The target is HspR, a putative heat shock protein from the Terrabacteria group. Its binding site spans helices bearing both hydrophobic and charged side chains, along with neighbouring strands and loops.

Target sequence: MNRPAATEPWFSIGVVARMVNLHPQTLRLYERVGLIAPARSPGNVRLYSESDVERLHKICRLTDELGVNLAAVEVIMRLTDTIEQLQREIETMKAMCEEWKRPGRSGEVTPNTGEEAQ

The starting binder is an antibody Fv: VH: QVQLQQSGPRLVRPSQTLSLTCAISGDSVTSTYATWSWIRQSPSRGLEWLGRTRYSSSWINDYAVSVKSRITVNPDTSRNQFTLQLNSVTPEDTALYYCAREYFQFNGNGIDVSFYWGQGTLVTVSS VL: QSALTQPASVSGSPGQSITISCTGTSSDVGDLDYVNWYQQHPDKAPKVLLYEVSKRPSGVSSRFSGSKSGNTASLTISGLQAEDQADYHCSSDSDTDIEVFGGGTKLTVL

The predicted pose of the binder on its target:
């Protein structure tokens, strides 16, 4: 059996609860309030991905190892998500800048005036 | 002070699509801590939760297993509203339809919740 | 039928305490940790009285209290008043749905 992709929803709530040392009811609370968003099977069974488990480990590290209260955890996770989104946008903008800097064949050509580059 | 104004047709023919709108004032449909839901009520089935939408980096929807194959809940950020679409209706879909907001407020190690329900729209499915 | 069972009706006299039960009928509703209670007067939308078994939203009287034991959640109304005459619904999360409702209980104040 091939290992599922990190975003593929595969784990049941009972398995995840044991993996992250949380009660299943805590996982349901986290879902209800938006801290996690597991997928649902066609029969509406909750299915968690490896990315979901990694997110839960981050939450648990903040609460258990660093003593961060849940309100602060929510803010930290939301800011982390925003940072990741901004980082992706920066990489997109960098790629666009590299396209604009693309050297012409003679060095006198811009991309769109590419002396008739096809 | 959130307000929910419901609109949509009161009569729908069998096999057609039921479509209802819930317009929001006093909050944004993209509000970080809000969840936007549809619930219906009928004499034969009582209260039934149908589905919800919420925004968290992207739109996340959850639907009741009983209607999952026929339901869509759509947010509309430009009009600040959300809609219910229920396909292939039968007379058993006749009900009073409510939209609702659930708002989560993190409070140290606790979570406080506030609730607001629209006044409902009676929809009859009949030929 | 419903994953949650409520008595069809209950009654009480002003000043008394009454309790409305909400019993899980299958494993689908689990431990009843996220039970809500709703009050509904005729021709009105339901109003949340309690969430998470026993928590009261702002503005709800302390006469309404909630508890659970085993597979049964309970709403207790103390100091019963005429305006408490209404339908009362319980709900819970389930294995498949964010929320499932009981059949409702009609409270009559004698």

Nothing here is measured: all structures and effects on binding are computed predictions. Numbering is sequential along each chain. Binder residues are marked heavy or light, and all others are the target's. Each trial mutates the reference, the best design so far.

## Trial 1: Larger aromatics

What comes of heavy Arg54→Trp + Glu102→Tyr + Gly108→Trp? Predicted binding is essentially unchanged, so the reference stays. Heavy Trp54 rests against target Gly34 and Ala37, which arginine only grazes. However, heavy 102 loses its salt bridge to Arg32, and heavy 108 trades backbone hydrogen bonds with Leu70 and Ala71 for contact with Asn69. Gains and losses may cancel.

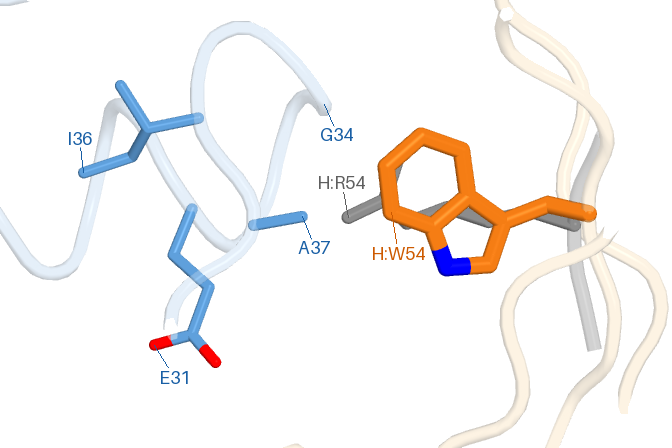
Heavy Arg54→Trp, with the old side chain gray, the new one orange, and target Glu31, Gly34, Ile36 and Ala37 blue. Here and below, any dashes link polar atoms that lie close in one sampled model; the text goes by what most predictions agree on, which may be fewer bonds.

## Trial 2: Polar exchanges

How does heavy Asn107→Ser + Asn109→Asp + light Asp97→Glu fare? It ranks about level and is not kept. Heavy 107 still skims target Ala71, heavy 109 lets go of Asn69 and Leu70, and light 97 loses its hydrogen bond to Asn44. These contacts seem dispensable here.

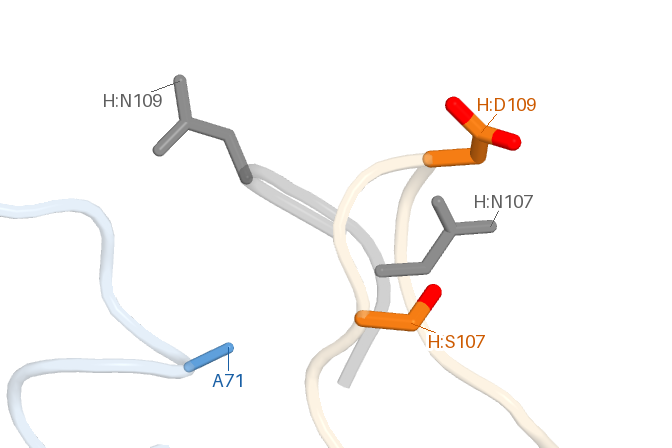
Heavy Asn109→Asp + Asn107→Ser with target Ala71, the old binder overlaid on the new pose.

## Trial 3: Heavy position 32

What does heavy Thr32→Ile do alone? Predicted affinity decreases. The threonine only brushes target Arg78, and the variant cannot be placed reliably, so the contacts offer no explanation.

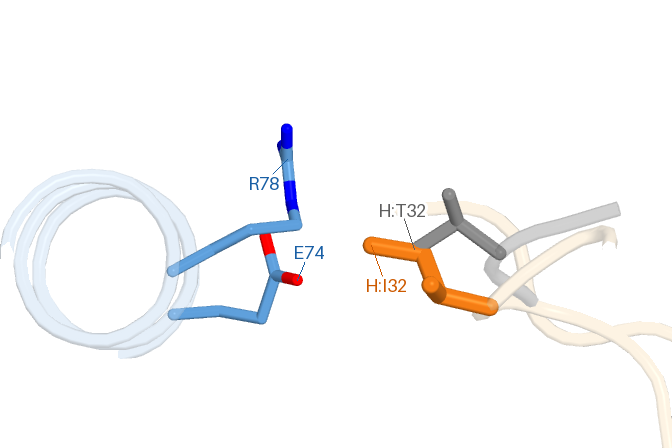
Heavy Thr32→Ile overlaid on the earlier pose, with target Glu74 and Arg78.

## Trial 4: Two acids and a serine

What about heavy Glu102→Asp + light Asp31→Leu + Ser94→Gly? Predicted binding is greatly reduced. In the reference, heavy Glu102 pairs with target Arg32, light Asp31 grazes His23, and the backbone of light Ser94 hydrogen-bonds to Arg46. A shorter acid might fall short and glycine might loosen its loop, but the variant's pose is too uncertain to tell.

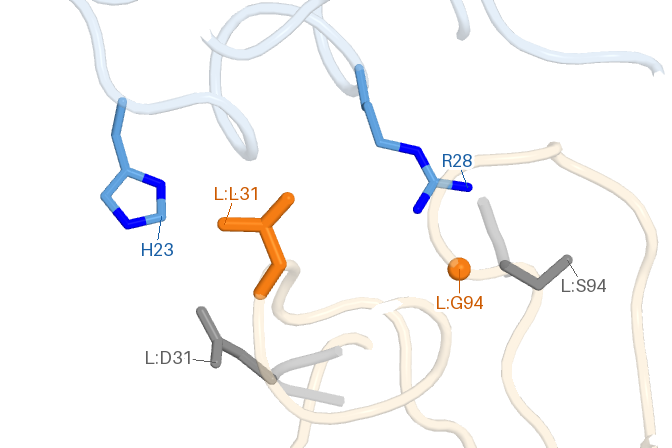
Light Ser94→Gly + Asp31→Leu with target His23 and Arg28.

## Trial 5: Serine in CDR-H3

Where does heavy Phe106→Ser rank? Far lower, with no dependable pose. The phenylalanine lies against target Val33, Leu70, Ala71 and Glu74. Small, polar serine probably cannot cover this largely hydrophobic patch.

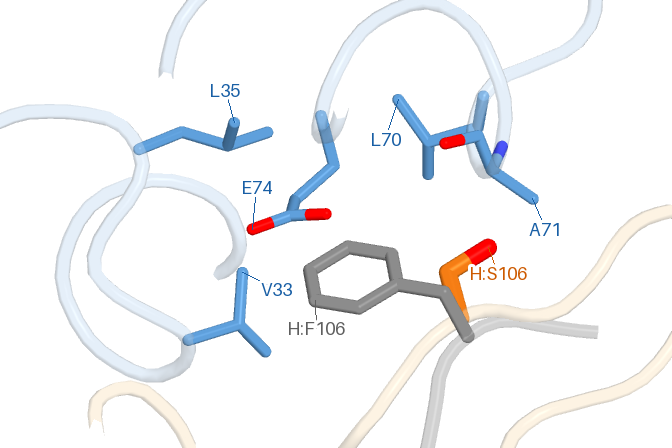
Heavy Phe106→Ser overlaid on the earlier pose, with target Val33, Leu70, Ala71 and Glu74.

## Trial 6: CDR-H2 and CDR-L1

What follows from heavy Ser58→Arg + light Asp31→Glu + Tyr34→Phe? Predicted affinity increases, and this becomes the reference. Without its hydroxyl, the light 34 ring keeps target Gln25 and shifts from Leu29 to Arg28. Heavy Arg58 comes just within reach of Ala37, and light 31 still grazes His23. Elsewhere, heavy Arg52 gains a salt bridge to Glu31 and heavy Arg54 a hydrogen bond to its backbone, though other contacts lapse. No single mutation can take the credit.

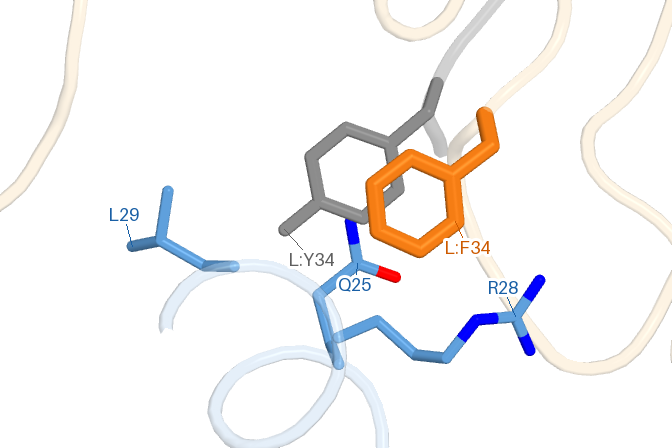
Light Tyr34→Phe with target Gln25, Arg28 and Leu29.

## Trial 7: Isoleucine in CDR-H1

How does heavy Thr32→Ile behave on this reference? It underperforms badly in silico. The pose shifts, taking heavy 32 from the edge of target Glu74 and Arg78 toward Arg32. The new bonds to Glu31 vanish and heavy Arg54 approaches the similarly charged Arg32, both plausible costs.

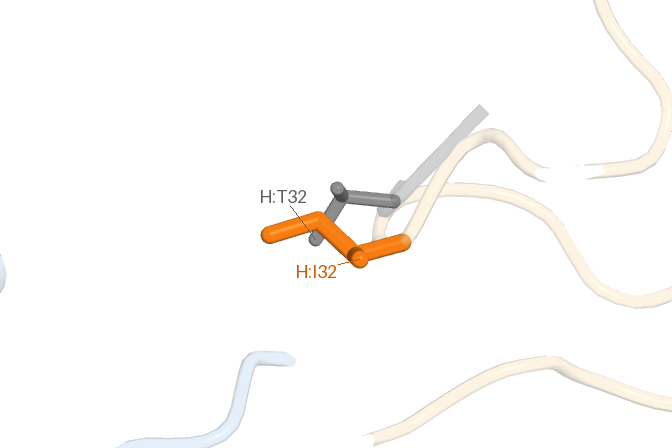
Heavy Thr32→Ile, the old binder overlaid on the new pose.

## Trial 8: Rings and leucines

What happens with heavy Phe104→Leu + Phe106→Leu + light Leu32→Trp? Predicted binding is reduced. Heavy 106 and light 32 keep their partners, but heavy 104 loses its packing against target Val33, and salt bridges elsewhere to Glu31 and Arg40 disappear. Leucines may fill the hydrophobic patch less well than rings, though their effect is not isolated.

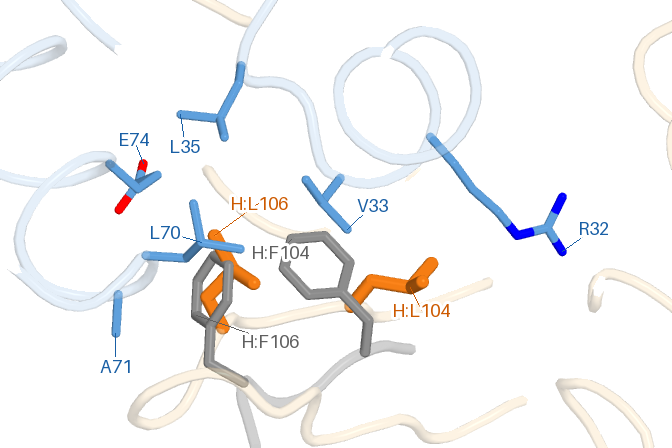
Heavy Phe106→Leu + Phe104→Leu with target Arg32, Val33, Leu70, Ala71 and Glu74.

## Trial 9: Heavy position 56

And heavy Ser56→Arg? It is predicted to improve binding and is carried forward. Serine hydrogen-bonds to the backbone of target Gly34, whereas arginine bonds to that of Val33 and lies against Gly34. Its length probably lets it add packing while still donating a hydrogen bond.

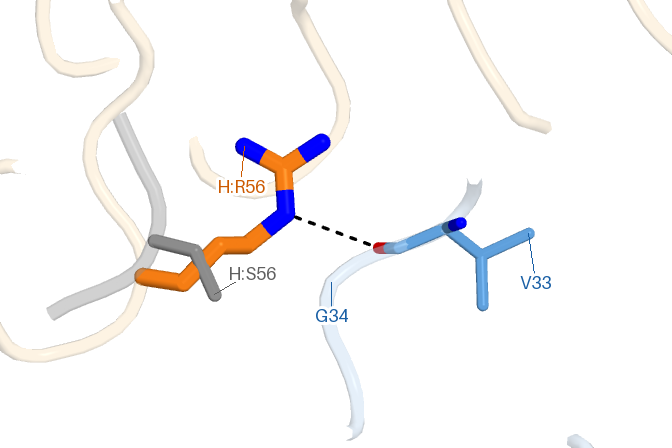
Heavy Ser56→Arg with target Val33 and Gly34.

## Trial 10: Lysines and added bulk

Where does heavy Arg52→Lys + Ser57→Lys + Gly108→Tyr + light Ser94→Ile land? It ranks far lower. Heavy 57 exchanges a hydrogen bond with target Asp81 for a probably repulsive place near Arg55. Heavy 108 loses its backbone bonds to Leu70 and Ala71, light 94 its bond to Arg46, and heavy 52 its faint contact with Glu31. Since trial 1 loses the same heavy 108 bonds without a net cost, they may not be decisive.

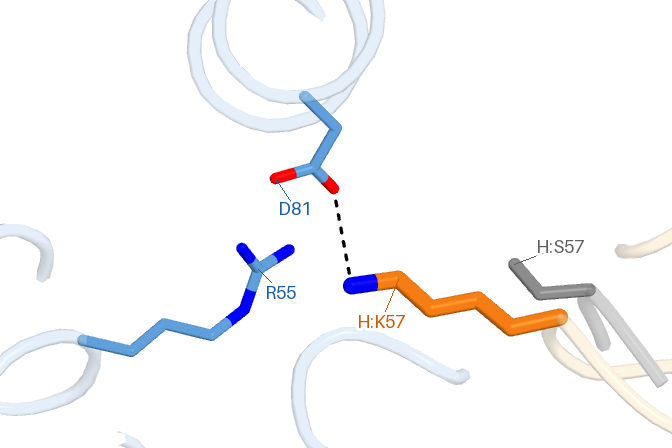
Heavy Ser57→Lys with target Arg55 and Asp81, the old binder overlaid on the new pose.

## Trial 11: Arginine in CDR-H3

What does heavy Phe106→Arg bring? Predicted affinity decreases sharply, and no reliable pose emerges. Arginine could in principle pair with target Glu74, but it replaces a ring lying on Val33, Leu70 and Ala71. As with serine, lost hydrophobic packing is the likely problem.

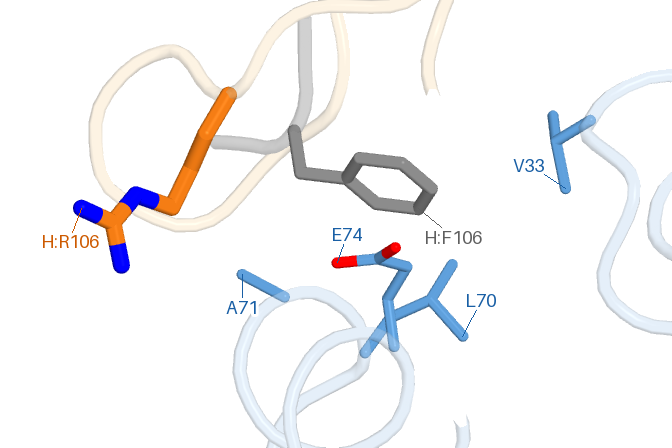
Heavy Phe106→Arg overlaid on the earlier pose, with target Val33, Leu70, Ala71 and Glu74.

## Trial 12: Redistributing charge

How does heavy Arg52→Tyr + Arg56→Asp + Ile111→Gln + light Asp33→Tyr compare? It underperforms by a wide margin in silico. Heavy Asp56 gains a salt bridge to target Arg78 but leaves Val33 and Gly34. Polar heavy Gln111 only skims Leu29, where isoleucine nestles among Leu29, Val33 and Leu70. Heavy 52 leaves Glu31, and light 33 swaps a hydrogen bond to Gln25 for packing. The losses apparently outweigh the new ion pair.

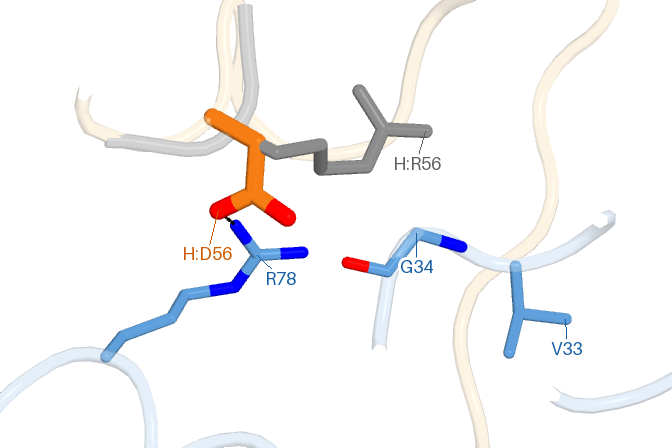
Heavy Arg56→Asp with target Val33, Gly34 and Arg78.

## Trial 13: Heavy position 110

What is the effect of heavy Gly110→Asn? Predicted binding is improved, giving a new reference. Neither residue touches the target consistently, so contacts do not explain the gain. Asparagine might restrain the loop more than flexible glycine does.

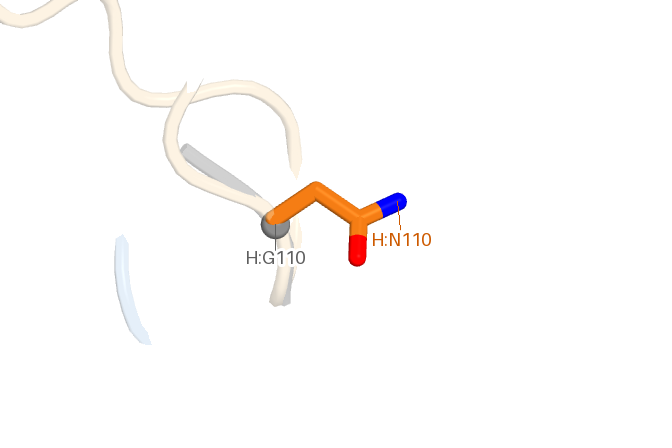
Heavy Gly110→Asn, with no target residue near enough to draw.

## Trial 14: Aromatics and acids

What results from heavy Tyr33→Trp + Glu102→Gln + light Asp93→Ser + Ser94→Tyr? The set is predicted to impair binding severely, and its pose is uncertain. In the reference, heavy Tyr33 hydrogen-bonds to target Glu74 and Arg78, and light Asp93 forms salt bridges with Arg28 and Arg46, while the other two make only glancing contact. Removing that hydroxyl and that charge is a plausible cause.

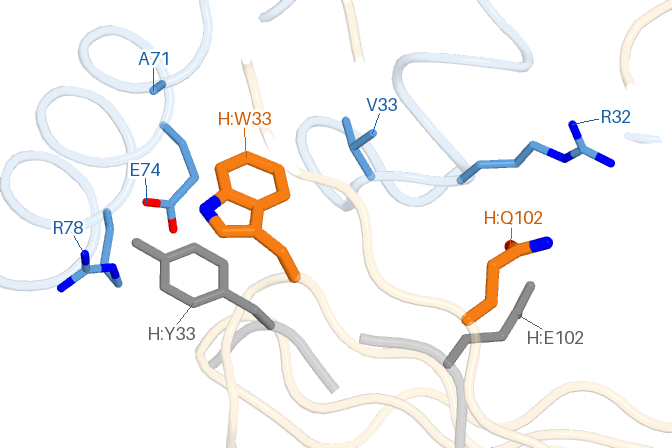
Heavy Tyr33→Trp + Glu102→Gln with target Arg32, Glu74 and Arg78.

## Trial 15: Nonpolar substitutions

What do we get from heavy Thr32→Ile + Arg54→Leu + light Val29→Gly + Gly30→Ala? It outperforms the reference in silico and replaces it. Heavy 32 lies against target Arg78 before and after, and neither light position makes lasting contact. Heavy 54 gives up hydrogen bonds to the backbone of Glu31 and Arg32, but heavy Arg52 takes them over and adds packing against Arg32. That may offset light-chain contacts lost at Gln25 and Arg28. Heavy Ile32, twice unfavorable alone, is tolerated in this setting, which does not show that it helps.

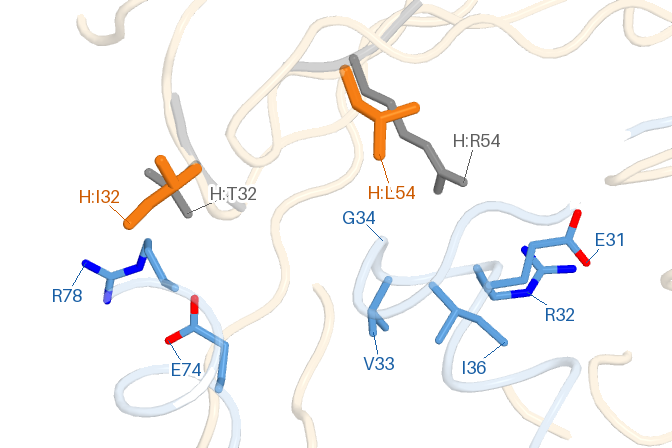
Heavy Arg54→Leu + Thr32→Ile with target Glu31, Arg32, Gly34 and Arg78.

## What the target asks for

The design from trial 15 is the best overall, ranking far higher than the start, with a confidently predicted interface. It carries heavy Thr32→Ile + Arg54→Leu + Ser56→Arg + Ser58→Arg + Gly110→Asn and light Val29→Gly + Gly30→Ala + Asp31→Glu + Tyr34→Phe.

Its sequence: VH: QVQLQQSGPRLVRPSQTLSLTCAISGDSVTSIYATWSWIRQSPSRGLEWLGRTLYRSRWINDYAVSVKSRITVNPDTSRNQFTLQLNSVTPEDTALYYCAREYFQFNGNNIDVSFYWGQGTLVTVSS VL: QSALTQPASVSGSPGQSITISCTGTSSDGAELDFVNWYQQHPDKAPKVLLYEVSKRPSGVSSRFSGSKSGNTASLTISGLQAEDQADYHCSSDSDTDIEVFGGGTKLTVL

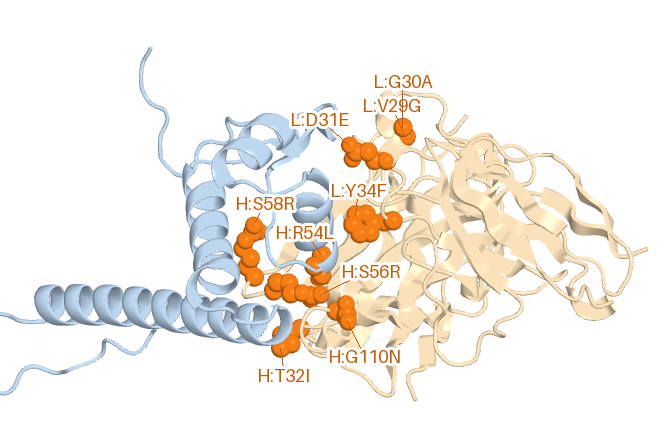
The final complex, with the target pale blue, the binder pale orange and the mutated side chains as orange spheres.

The predictions favor a hydrophobic centre, with heavy Phe104, Phe106 and Ile111 covering target Leu29, Val33, Leu70 and Ala71. The evidence is clearest for heavy Phe106.

Around that centre they favor hydrogen bonding: heavy Tyr33 to Glu74 and Arg78, heavy Ser57 to Asp81, and the long heavy Arg52 and Arg56 to the target backbone from Glu31 to Val33. Light Phe34 supplies a ring and light Asp93 an acid beside target Arg28. Of the retained mutations, only heavy Ser56→Arg and Gly110→Asn show a predicted benefit alone.

The predictions argue against serine or arginine at heavy 106 and against heavy Thr32→Ile by itself. More tentatively, because these mutations come in groups, they disfavor an acid at heavy 56, lysine at heavy 57, a polar side chain at heavy 111, and losing the hydroxyl of heavy Tyr33 or the charge of light Asp93.